# Mutating a minibinder against a Roadblock/LAMTOR2 domain protein

The target was a Roadblock/LAMTOR2 domain-containing protein from Nitrososphaerota.

Target sequence: MSVIVSEESGILSREIMSSEIEFICLINTRGRLVDSLGIDCIDMPQSSREMFFMKIALRNSMQRDFDDYLGHVDYCMTQRGNKKFITIPLSDKNTILAVIDKESNQNNVILNIIEMVRRNEQDLDKNILEVKS

Starting binder sequence: SIFDKLKNGDLGDVPKDDLKAVVKEVVEADEDYDELVAELAKHGLTKANALKLYQVVLIVMVEGLDSPVFDN

Backbone model:
């Protein structure tokens, strides 16, 4: 069993996957994918794909500008073609991106992701306390 | 200085070689947007200045320093 002491804590677990989530990934502040689950359905050339993730990270950063007035962003969603792209900013400034079908109910997906994040943060706190050298 | 030129907000007015040098430095440092904002603030630059510059940085990260983004 590995001790979680890094940013790659494994926040994306199989329990977060549901029949509605086609693809889910963790994007760091530099726009790099650091973890993913599911079938990658983001079909675009590699350079455009890299730009897509970088601009998700940038958007998250820009939205924090208004937190003092409007509160923390819980989630954002865009609908394009037959997909919904849901982004959930994390307390460490990373971003979860989840891709679901246009006809899927995003509310349950969003709630499940937020709950999984809360559980992961509790587990990280426990593991940090258990790492004693 | 390059920072004075950046304050005007229109990157098209910045000499091509000066803009490339700043962008290259940001790319090589692997800075994210928040880090760039903090650095530019030391020189009196706003978040709006940083955003315009960082959008060019992103293009260069993908396309390289010979990107047509520097061509007017």
């Amino acid at each position: 069993m590995s001790v979680i002491v890094s940013e790659e804590s494994g926040i994306l677990s199989r329990e977060i996957m549901s029949s509605e989530i086609e693809f889910i990934c963790l994007i760091n502040t530099r726009g790099r994918l650091v973890d993913s689950l599911g079938i990658d359905c983001i079909d675009m050339p590699q350079s455009s794909r890299e730009m897509f993730f970088m601009k998700i990270a940038l958007r998250n950063s820009m939205q924090r500008d208004f937190d003092d007035y409007l509160g923390h962003v819980d989630y954002c969603m865009t609908q394009r073609g037959n997909k919904k792209f849901i982004t959930i900013p994390l307390s460490d400034k990373n971003t979860i991106l989840a891709v679901i079908d246009k006809e899927s109910n995003q509310n349950n997906v969003i709630l499940n992701i937020i709950e999984m994040v809360r559980r992961n943060e509790q587990d990280l706190d426990k593991n940090i306390l258990e790492v004693k050298s | 200085s390059i920072f004075d030129k950046l304050k005007n907000g229109d990157l098209g007015d910045v000499p091509k070689d000066d803009l490339k040098a700043v962008v290259k430095e940001v790319v090589e440092a692997d800075e994210d947007y928040d880090e760039l904002v903090a650095e530019l603030a030391k020189h009196g630059l706003t978040k709006a200045n940083a955003l315009k510059l960082y959008q060019v940085v992103l293009i260069v990260m993908v396309e390289g320093l010979d990107s047509p983004v520097f061509d007017n």

All structures and outcomes described here were computed, and none was confirmed by experiment.

## Step 1: D32R, L58D and V62T

The binder's loop residue Asp32 hydrogen-bonded to target Thr29 and formed a salt bridge with target Arg30. In binder helix 4, Leu58 lay against target Met51 and Met54, and Val62 against target Ser47. The D32R/L58D/V62T variant was predicted to show far weaker binding than its parent, the starting design, which was retained. It could not be placed reliably on the target. Plausibly, the new arginine repelled target Arg30 and the new aspartate was poorly accommodated between methionines.

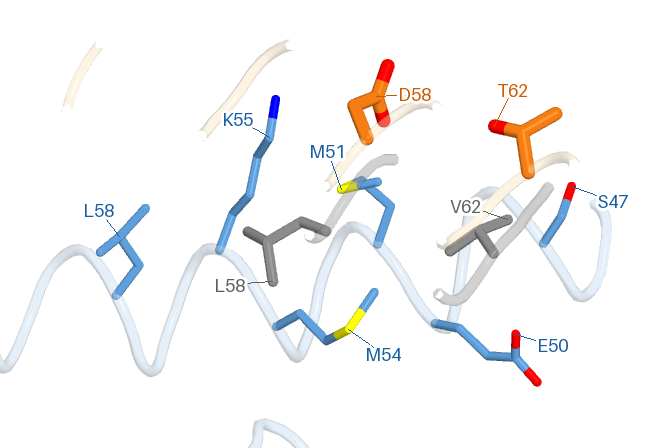
L58D and V62T overlaid on the parent's pose, with old side chains in gray, new ones in orange and target residues, including Ser47, Met51 and Met54, in blue. Throughout, dashed lines are the polar contacts of just the one model drawn; only those that persist from model to model count as bonds in the text.

## Step 2: L51H

Leu51, in binder helix 4, nestled against target Leu58 and Met62. Owing to L51H, the modelled complex weakened greatly, and the mutation was discarded. No dependable binding geometry emerged. A flat, polar imidazole was probably a poor substitute for leucine against two nonpolar side chains.

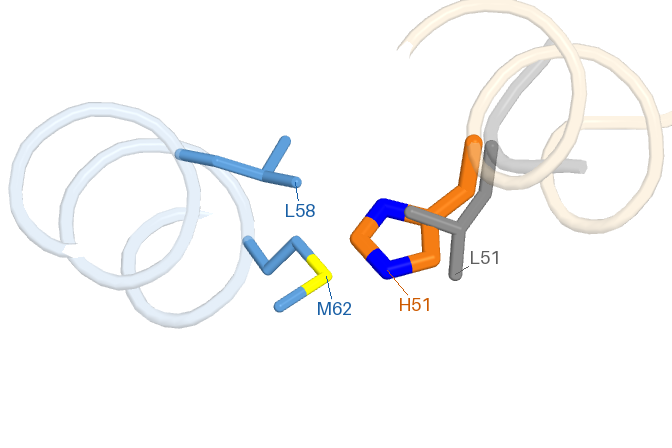
L51H superimposed on the parent's pose, beside target Leu58 and Met62.

## Step 3: D30L, D32E and K47G

In the binder loop, Asp30 made salt bridges with target Arg30 and Arg32 and a backbone hydrogen bond to the former, while Asp32 engaged target Thr29 and Arg30. Lys47, in binder helix 4, paired with target Asp65. Once D30L, D32E and K47G were introduced, binding was expected to decrease, so the parent stood. The variant's contacts were uncertain. Removing two charges with partners on the target may have contributed, although no mutation could be singled out.

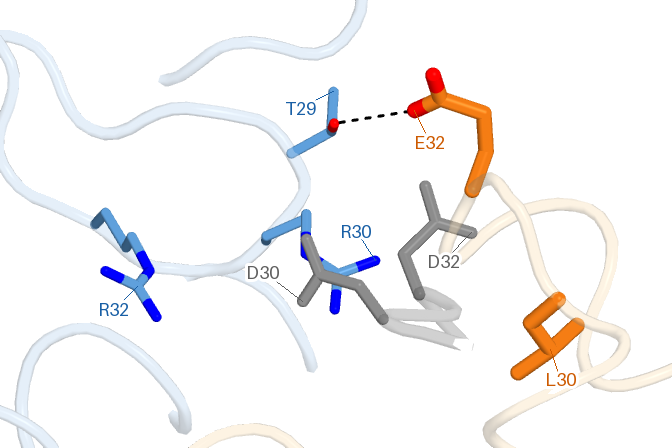
D32E and D30L near target Thr29, Arg30 and Arg32.

## Step 4: V62P

Val62, in binder helix 4, rested against target Ser47. Taken alone, V62P gave a binder predicted to hold the target far less tightly than the parent, and it was dropped. Its position on the target remained unresolved. Proline lacks the amide hydrogen needed for helical hydrogen bonding, so it may have distorted this part of the helix.

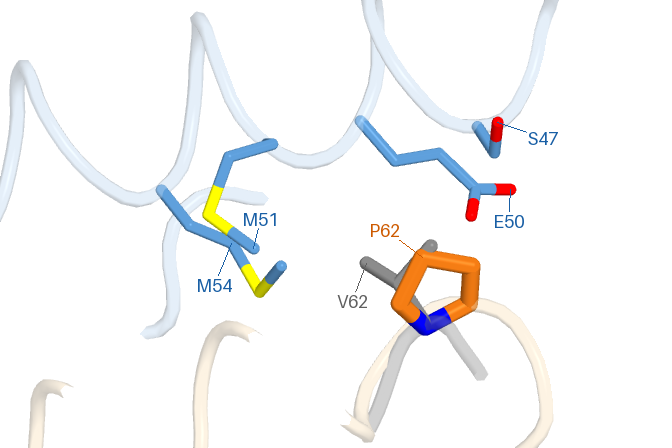
V62P laid onto the parent's pose, with target Ser47, Glu50, Met51 and Met54.

## Step 5: D34Y, E35I and L51R

In binder helix 3, Asp34 formed salt bridges with target Arg64 and Lys93, and Glu35 with target Arg30. Binder Leu51 touched target Leu58 and Met62. The D34Y/E35I/L51R variant was predicted to bind much less avidly than the parent and was set aside. No credible arrangement of the complex was found. The mutations removed two acids facing basic residues and put a charge at a hydrophobic contact, either of which could have been costly.

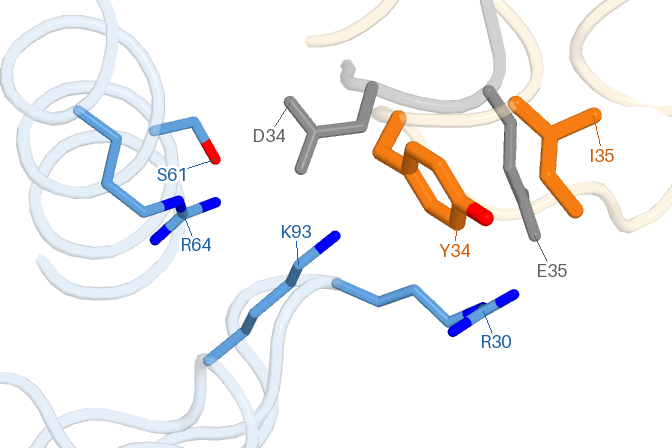
D34Y and E35I overlaid on the parent's pose, near target Arg30, Arg64 and Lys93.

## Step 6: D30E, D34E and L51N

D30E and D34E lengthened the binder acids that paired with target Arg30 and Arg32 and with target Arg64 and Lys93, respectively. L51N replaced the leucine facing target Leu58 and Met62. Together they rendered the binder far less potent in predicted binding, and the parent was kept. New contacts could not be assigned. Since both charges were preserved, the polar residue at position 51 was a reasonable suspect, in line with L51H, though the longer acids may also have fitted badly.

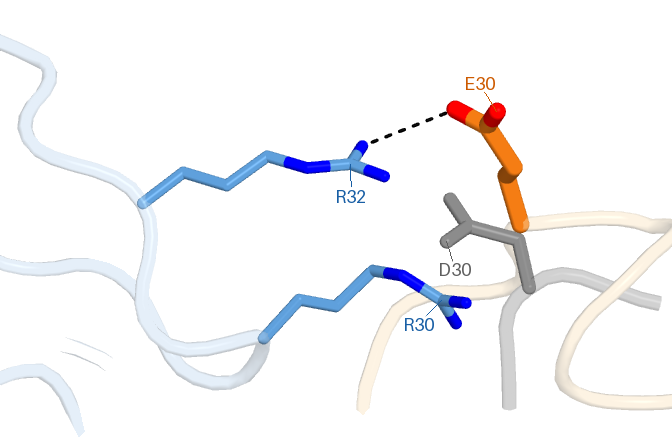
D30E beside target Arg30 and Arg32.

## Step 7: D32T

Binder Asp32 lay against target Thr29, hydrogen-bonded to it and paired with target Arg30. The D32T variant was expected to show weaker binding than the parent and was not adopted. Its placement was doubtful. Threonine can hydrogen-bond but carries no charge, which suggested that the salt bridge mattered here.

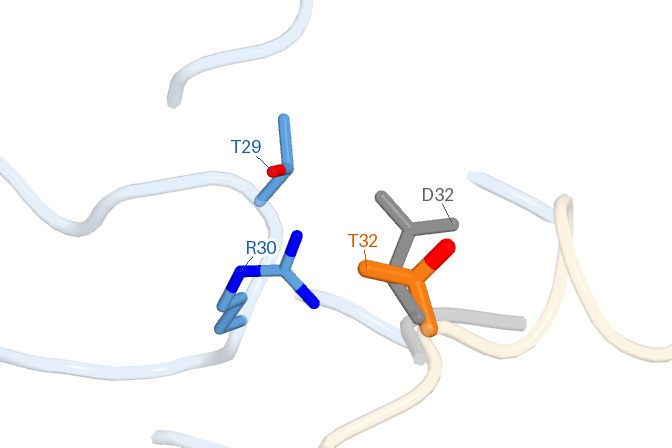
D32T beside target Thr29 and Arg30.

## Step 8: D30F, D32E and E35K

Binder Asp30, Asp32 and Glu35 all converged on target Arg30. Owing to D30F, D32E and E35K, the computed complex weakened sharply, leaving the parent in place. The variant had no trustworthy pose. With one acid removed, one lengthened and one reversed in charge, the cluster presumably no longer complemented the arginine.

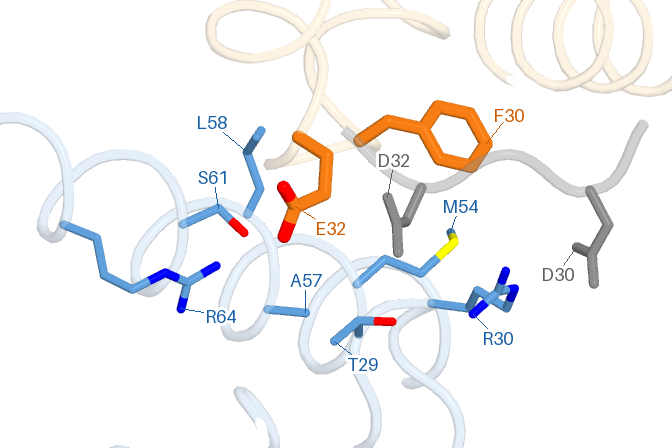
D32E and D30F superimposed on the parent's pose, with target residues including Thr29, Arg30 and Leu58.

## Step 9: L45F, M61H and D71K

Met61, in binder helix 4, leaned on target Met54, whereas the binder's loop residues Leu45 and Asp71 had no persistent target contact. Once L45F, M61H and D71K were introduced, binding was expected to increase, and this variant became the parent.

Binder His61 still touched target Met54, while Phe45 and Lys71 found no steady partner. Elsewhere, binder Asp30 gained a packing contact with target Arg30. Histidine thus appeared acceptable at position 61, but the benefit could not be assigned to any one mutation.

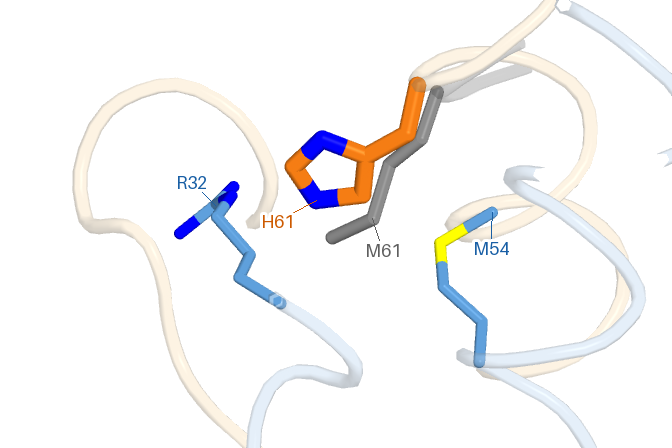
M61H with target Arg32 and Met54.

## Step 10: G9F, L36F and E39Y

Gly9, in a binder loop, and Leu36 and Glu39, in binder helix 3, made no lasting contact with the target. Taken together, G9F, L36F and E39Y gave a variant predicted to bind less tightly than the new parent, and they were not kept.

None of the aromatic replacements engaged the target steadily. Binder Val62 gained a contact with target Met54, but binder Asp30 and Asp32 both lost their salt bridges to target Arg30, and Asp30 also ceased to pack against it. The bulky residues may have shifted the acidic loop indirectly.

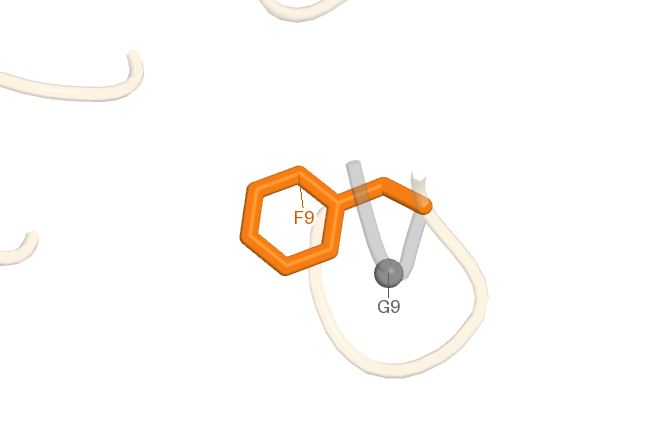
G9F, with no target residue near enough to be drawn.

## Step 11: K47R, Y54F and V62S

Along the parent's helix 4, Lys47 paired with target Asp65, Tyr54 touched target Leu58, and Val62 met target Ser47 and Met51. The K47R/Y54F/V62S variant was predicted to bind far less avidly and was rejected. Its binding mode was unclear. Serine offered less nonpolar surface than valine, a possible cause, although the two more conservative mutations could not be excluded.

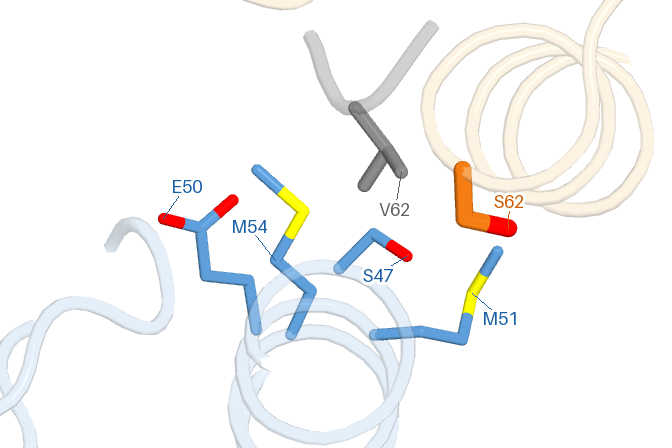
V62S with target Ser47, Glu50, Met51 and Met54.

## Step 12: E31F

Binder Glu31 sat in the loop between Asp30 and Asp32 but had no stable target contact of its own. E31F rendered the binder far more potent in predicted binding, and the variant took over as parent.

Phe31 likewise made no steady contact, and binder Asp30 lost its packing against target Arg30 while keeping its salt bridges. The contacts therefore did not explain the gain. Conceivably, removing one charge from a crowded acidic loop favored a conformation suited to binding.

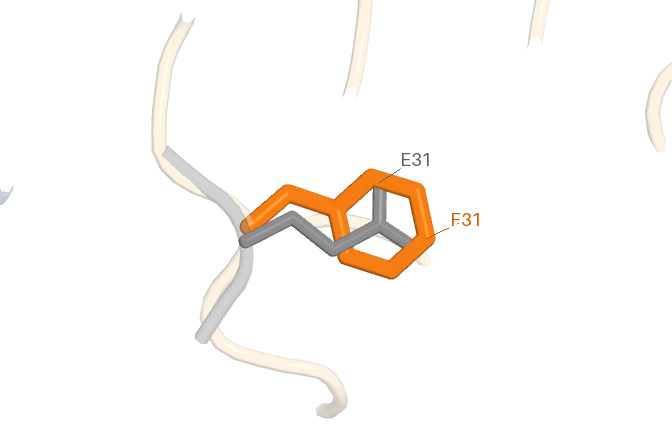
E31F, with no target residue within drawing distance.

## Step 13: L11F, V69L and K71L

Leu11, Val69 and Lys71 lay in binder loops, none in regular contact with the target. The L11F/V69L/K71L variant was expected to show much weaker binding than the parent and was abandoned. The replacements formed no consistent contacts either, so the interface offered no explanation. An effect on the binder's own fold was one possibility.

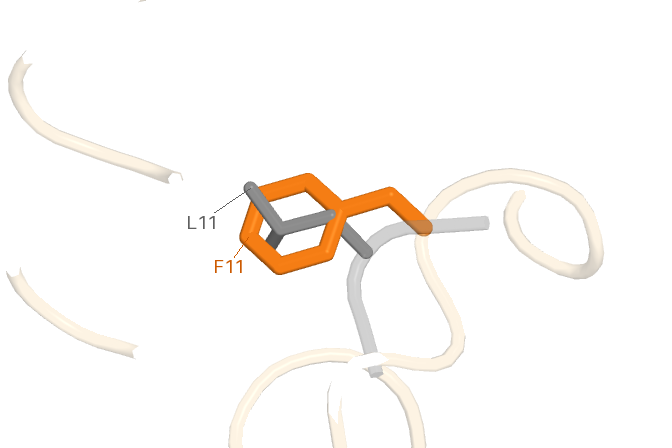
L11F, with no target residue close enough to appear.

## Step 14: D32E

In the parent, Asp32 lay against target Thr29 and Arg30, with a hydrogen bond to the first and a salt bridge to the second. Owing to D32E, the modelled complex weakened greatly, and aspartate was retained.

Binder Glu32 preserved the hydrogen bond and the packing but lost the salt bridge. One extra methylene probably carried the carboxylate out of register with the arginine. Together with D32T, this suggested that the position required both the charge and the short reach of aspartate.

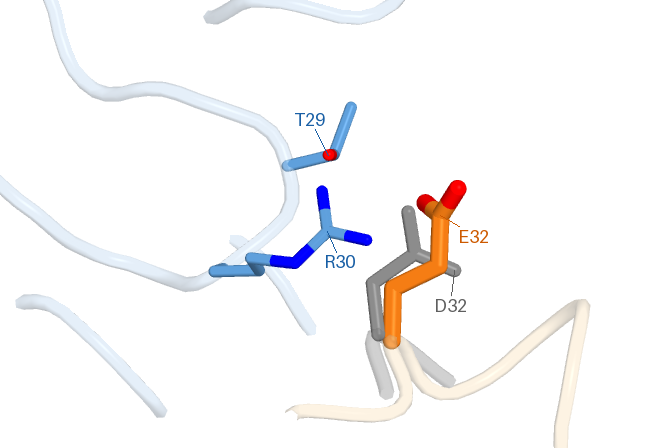
D32E beside target Thr29 and Arg30.

## Step 15: E35T, Y54E and L58D

Binder Glu35 paired with target Arg30, binder Tyr54 touched target Leu58, and binder Leu58 rested on target Met51 and Met54. Once E35T, Y54E and L58D were introduced, binding was expected to fall steeply, and the parent was unchanged. No reliable complex was obtained. Besides removing a salt-bridge partner, the mutations set two carboxylates against a hydrophobic surface, where shedding their water would probably have been expensive.

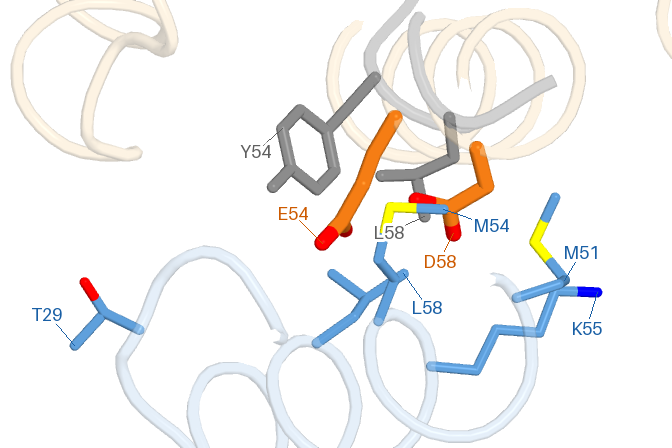
L58D and Y54E laid onto the parent's pose, near target Met51, Met54 and Leu58.

## Step 16: E35V, K47V and I59R

Binder Glu35 and Lys47 formed salt bridges with target Arg30 and Asp65, respectively, while Ile59, in binder helix 4, only grazed target Met51. Taken together, E35V, K47V and I59R were predicted to make the binder hold far less tightly, and they were discarded. The pose was too uncertain to interpret. Valine could sustain neither salt bridge, and arginine may have been unwelcome beside the methionine.

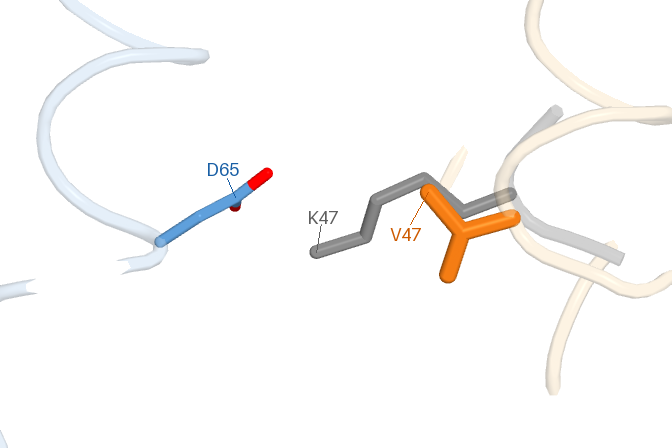
K47V overlaid on the parent's pose, opposite target Asp65.

## Step 17: D30R, K47N and L58M

Binder Asp30 bridged target Arg30 and Arg32, binder Lys47 paired with target Asp65, and binder Leu58 met target Met51 and Met54. The D30R/K47N/L58M variant was expected to bind much less avidly than the parent and was not carried forward. It adopted no well-defined position on the target. Repulsion between the new arginine and the two target arginines was a likely factor, perhaps compounded by loss of the lysine's charge.

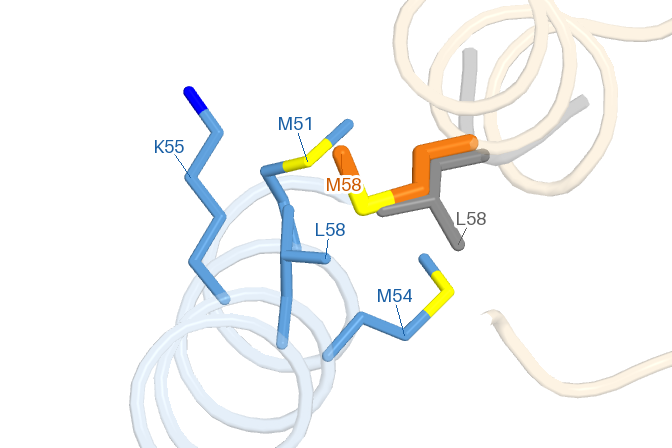
L58M with target Met51, Met54, Lys55 and Leu58.

## Step 18: D30R, Y54M and L58M

D30R again replaced the binder acid facing target Arg30 and Arg32, while Y54M and L58M altered the helix 4 residues covering target Leu58, Met51 and Met54. These mutations rendered the binder far less potent in predicted binding, and the parent remained. The new contacts could not be established. The charge reversal shared with the previous step may have been responsible, but L58M was also common to both, so their effects were not separable.

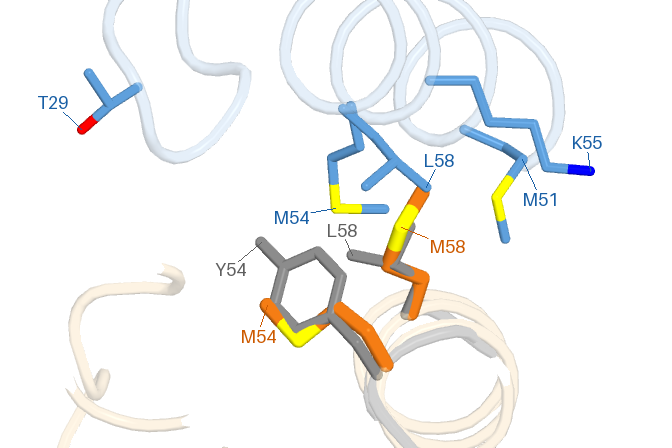
L58M and Y54M superimposed on the parent's pose, near target Met51, Met54 and Leu58.

## The design carrying E31F, L45F, M61H and D71K

The best design overall arose in step 12 and included the mutations from step 9. It was predicted to bind far better than the starting design, and its interface was modelled with confidence.

Final binder sequence: SIFDKLKNGDLGDVPKDDLKAVVKEVVEADFDYDELVAELAKHGFTKANALKLYQVVLIVHVEGLDSPVFKN

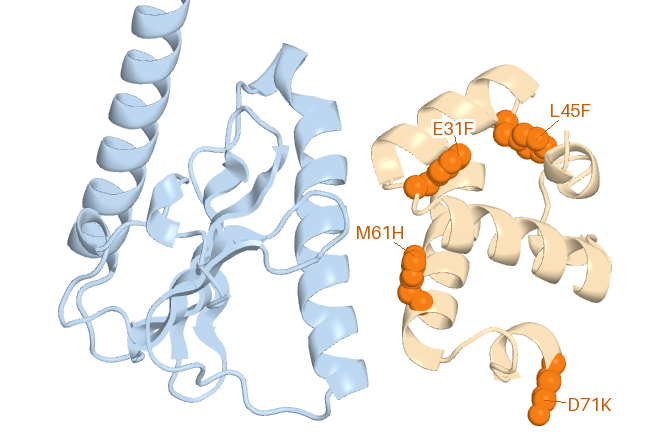
The whole final complex, with the target in pale blue, the binder in pale orange and the side chains changed by E31F, L45F, M61H and D71K as orange spheres.

## What the predictions favored

The predictions favored a binder that met the target's basic residues with acids: Asp30, Asp32 and Glu35 around target Arg30, with Asp30 also reaching target Arg32, and Asp34 against target Arg64 and Lys93. Binder Lys47 supplied the opposite charge for target Asp65. The evidence was clearest for binder Asp32, where even glutamate was disfavored; the others were changed only in combination.

They also favored a largely nonpolar face against the target's methionine-rich helical surface. Binder Tyr33, Leu51 and Tyr54 covered target Leu58, with Leu51 extending to target Met62, while binder Leu58, His61 and Val62 together covered target Ser47, Met51 and Met54. Phenylalanine was strongly preferred to glutamate at binder position 31, despite lacking a steady contact.

The changes to avoid, by these predictions, were neutralizing or reversing the interface charges, placing polar or charged side chains at binder positions 51 and 58, and putting proline at position 62. Adding hydrophobic bulk away from the interface was not reliably harmless either.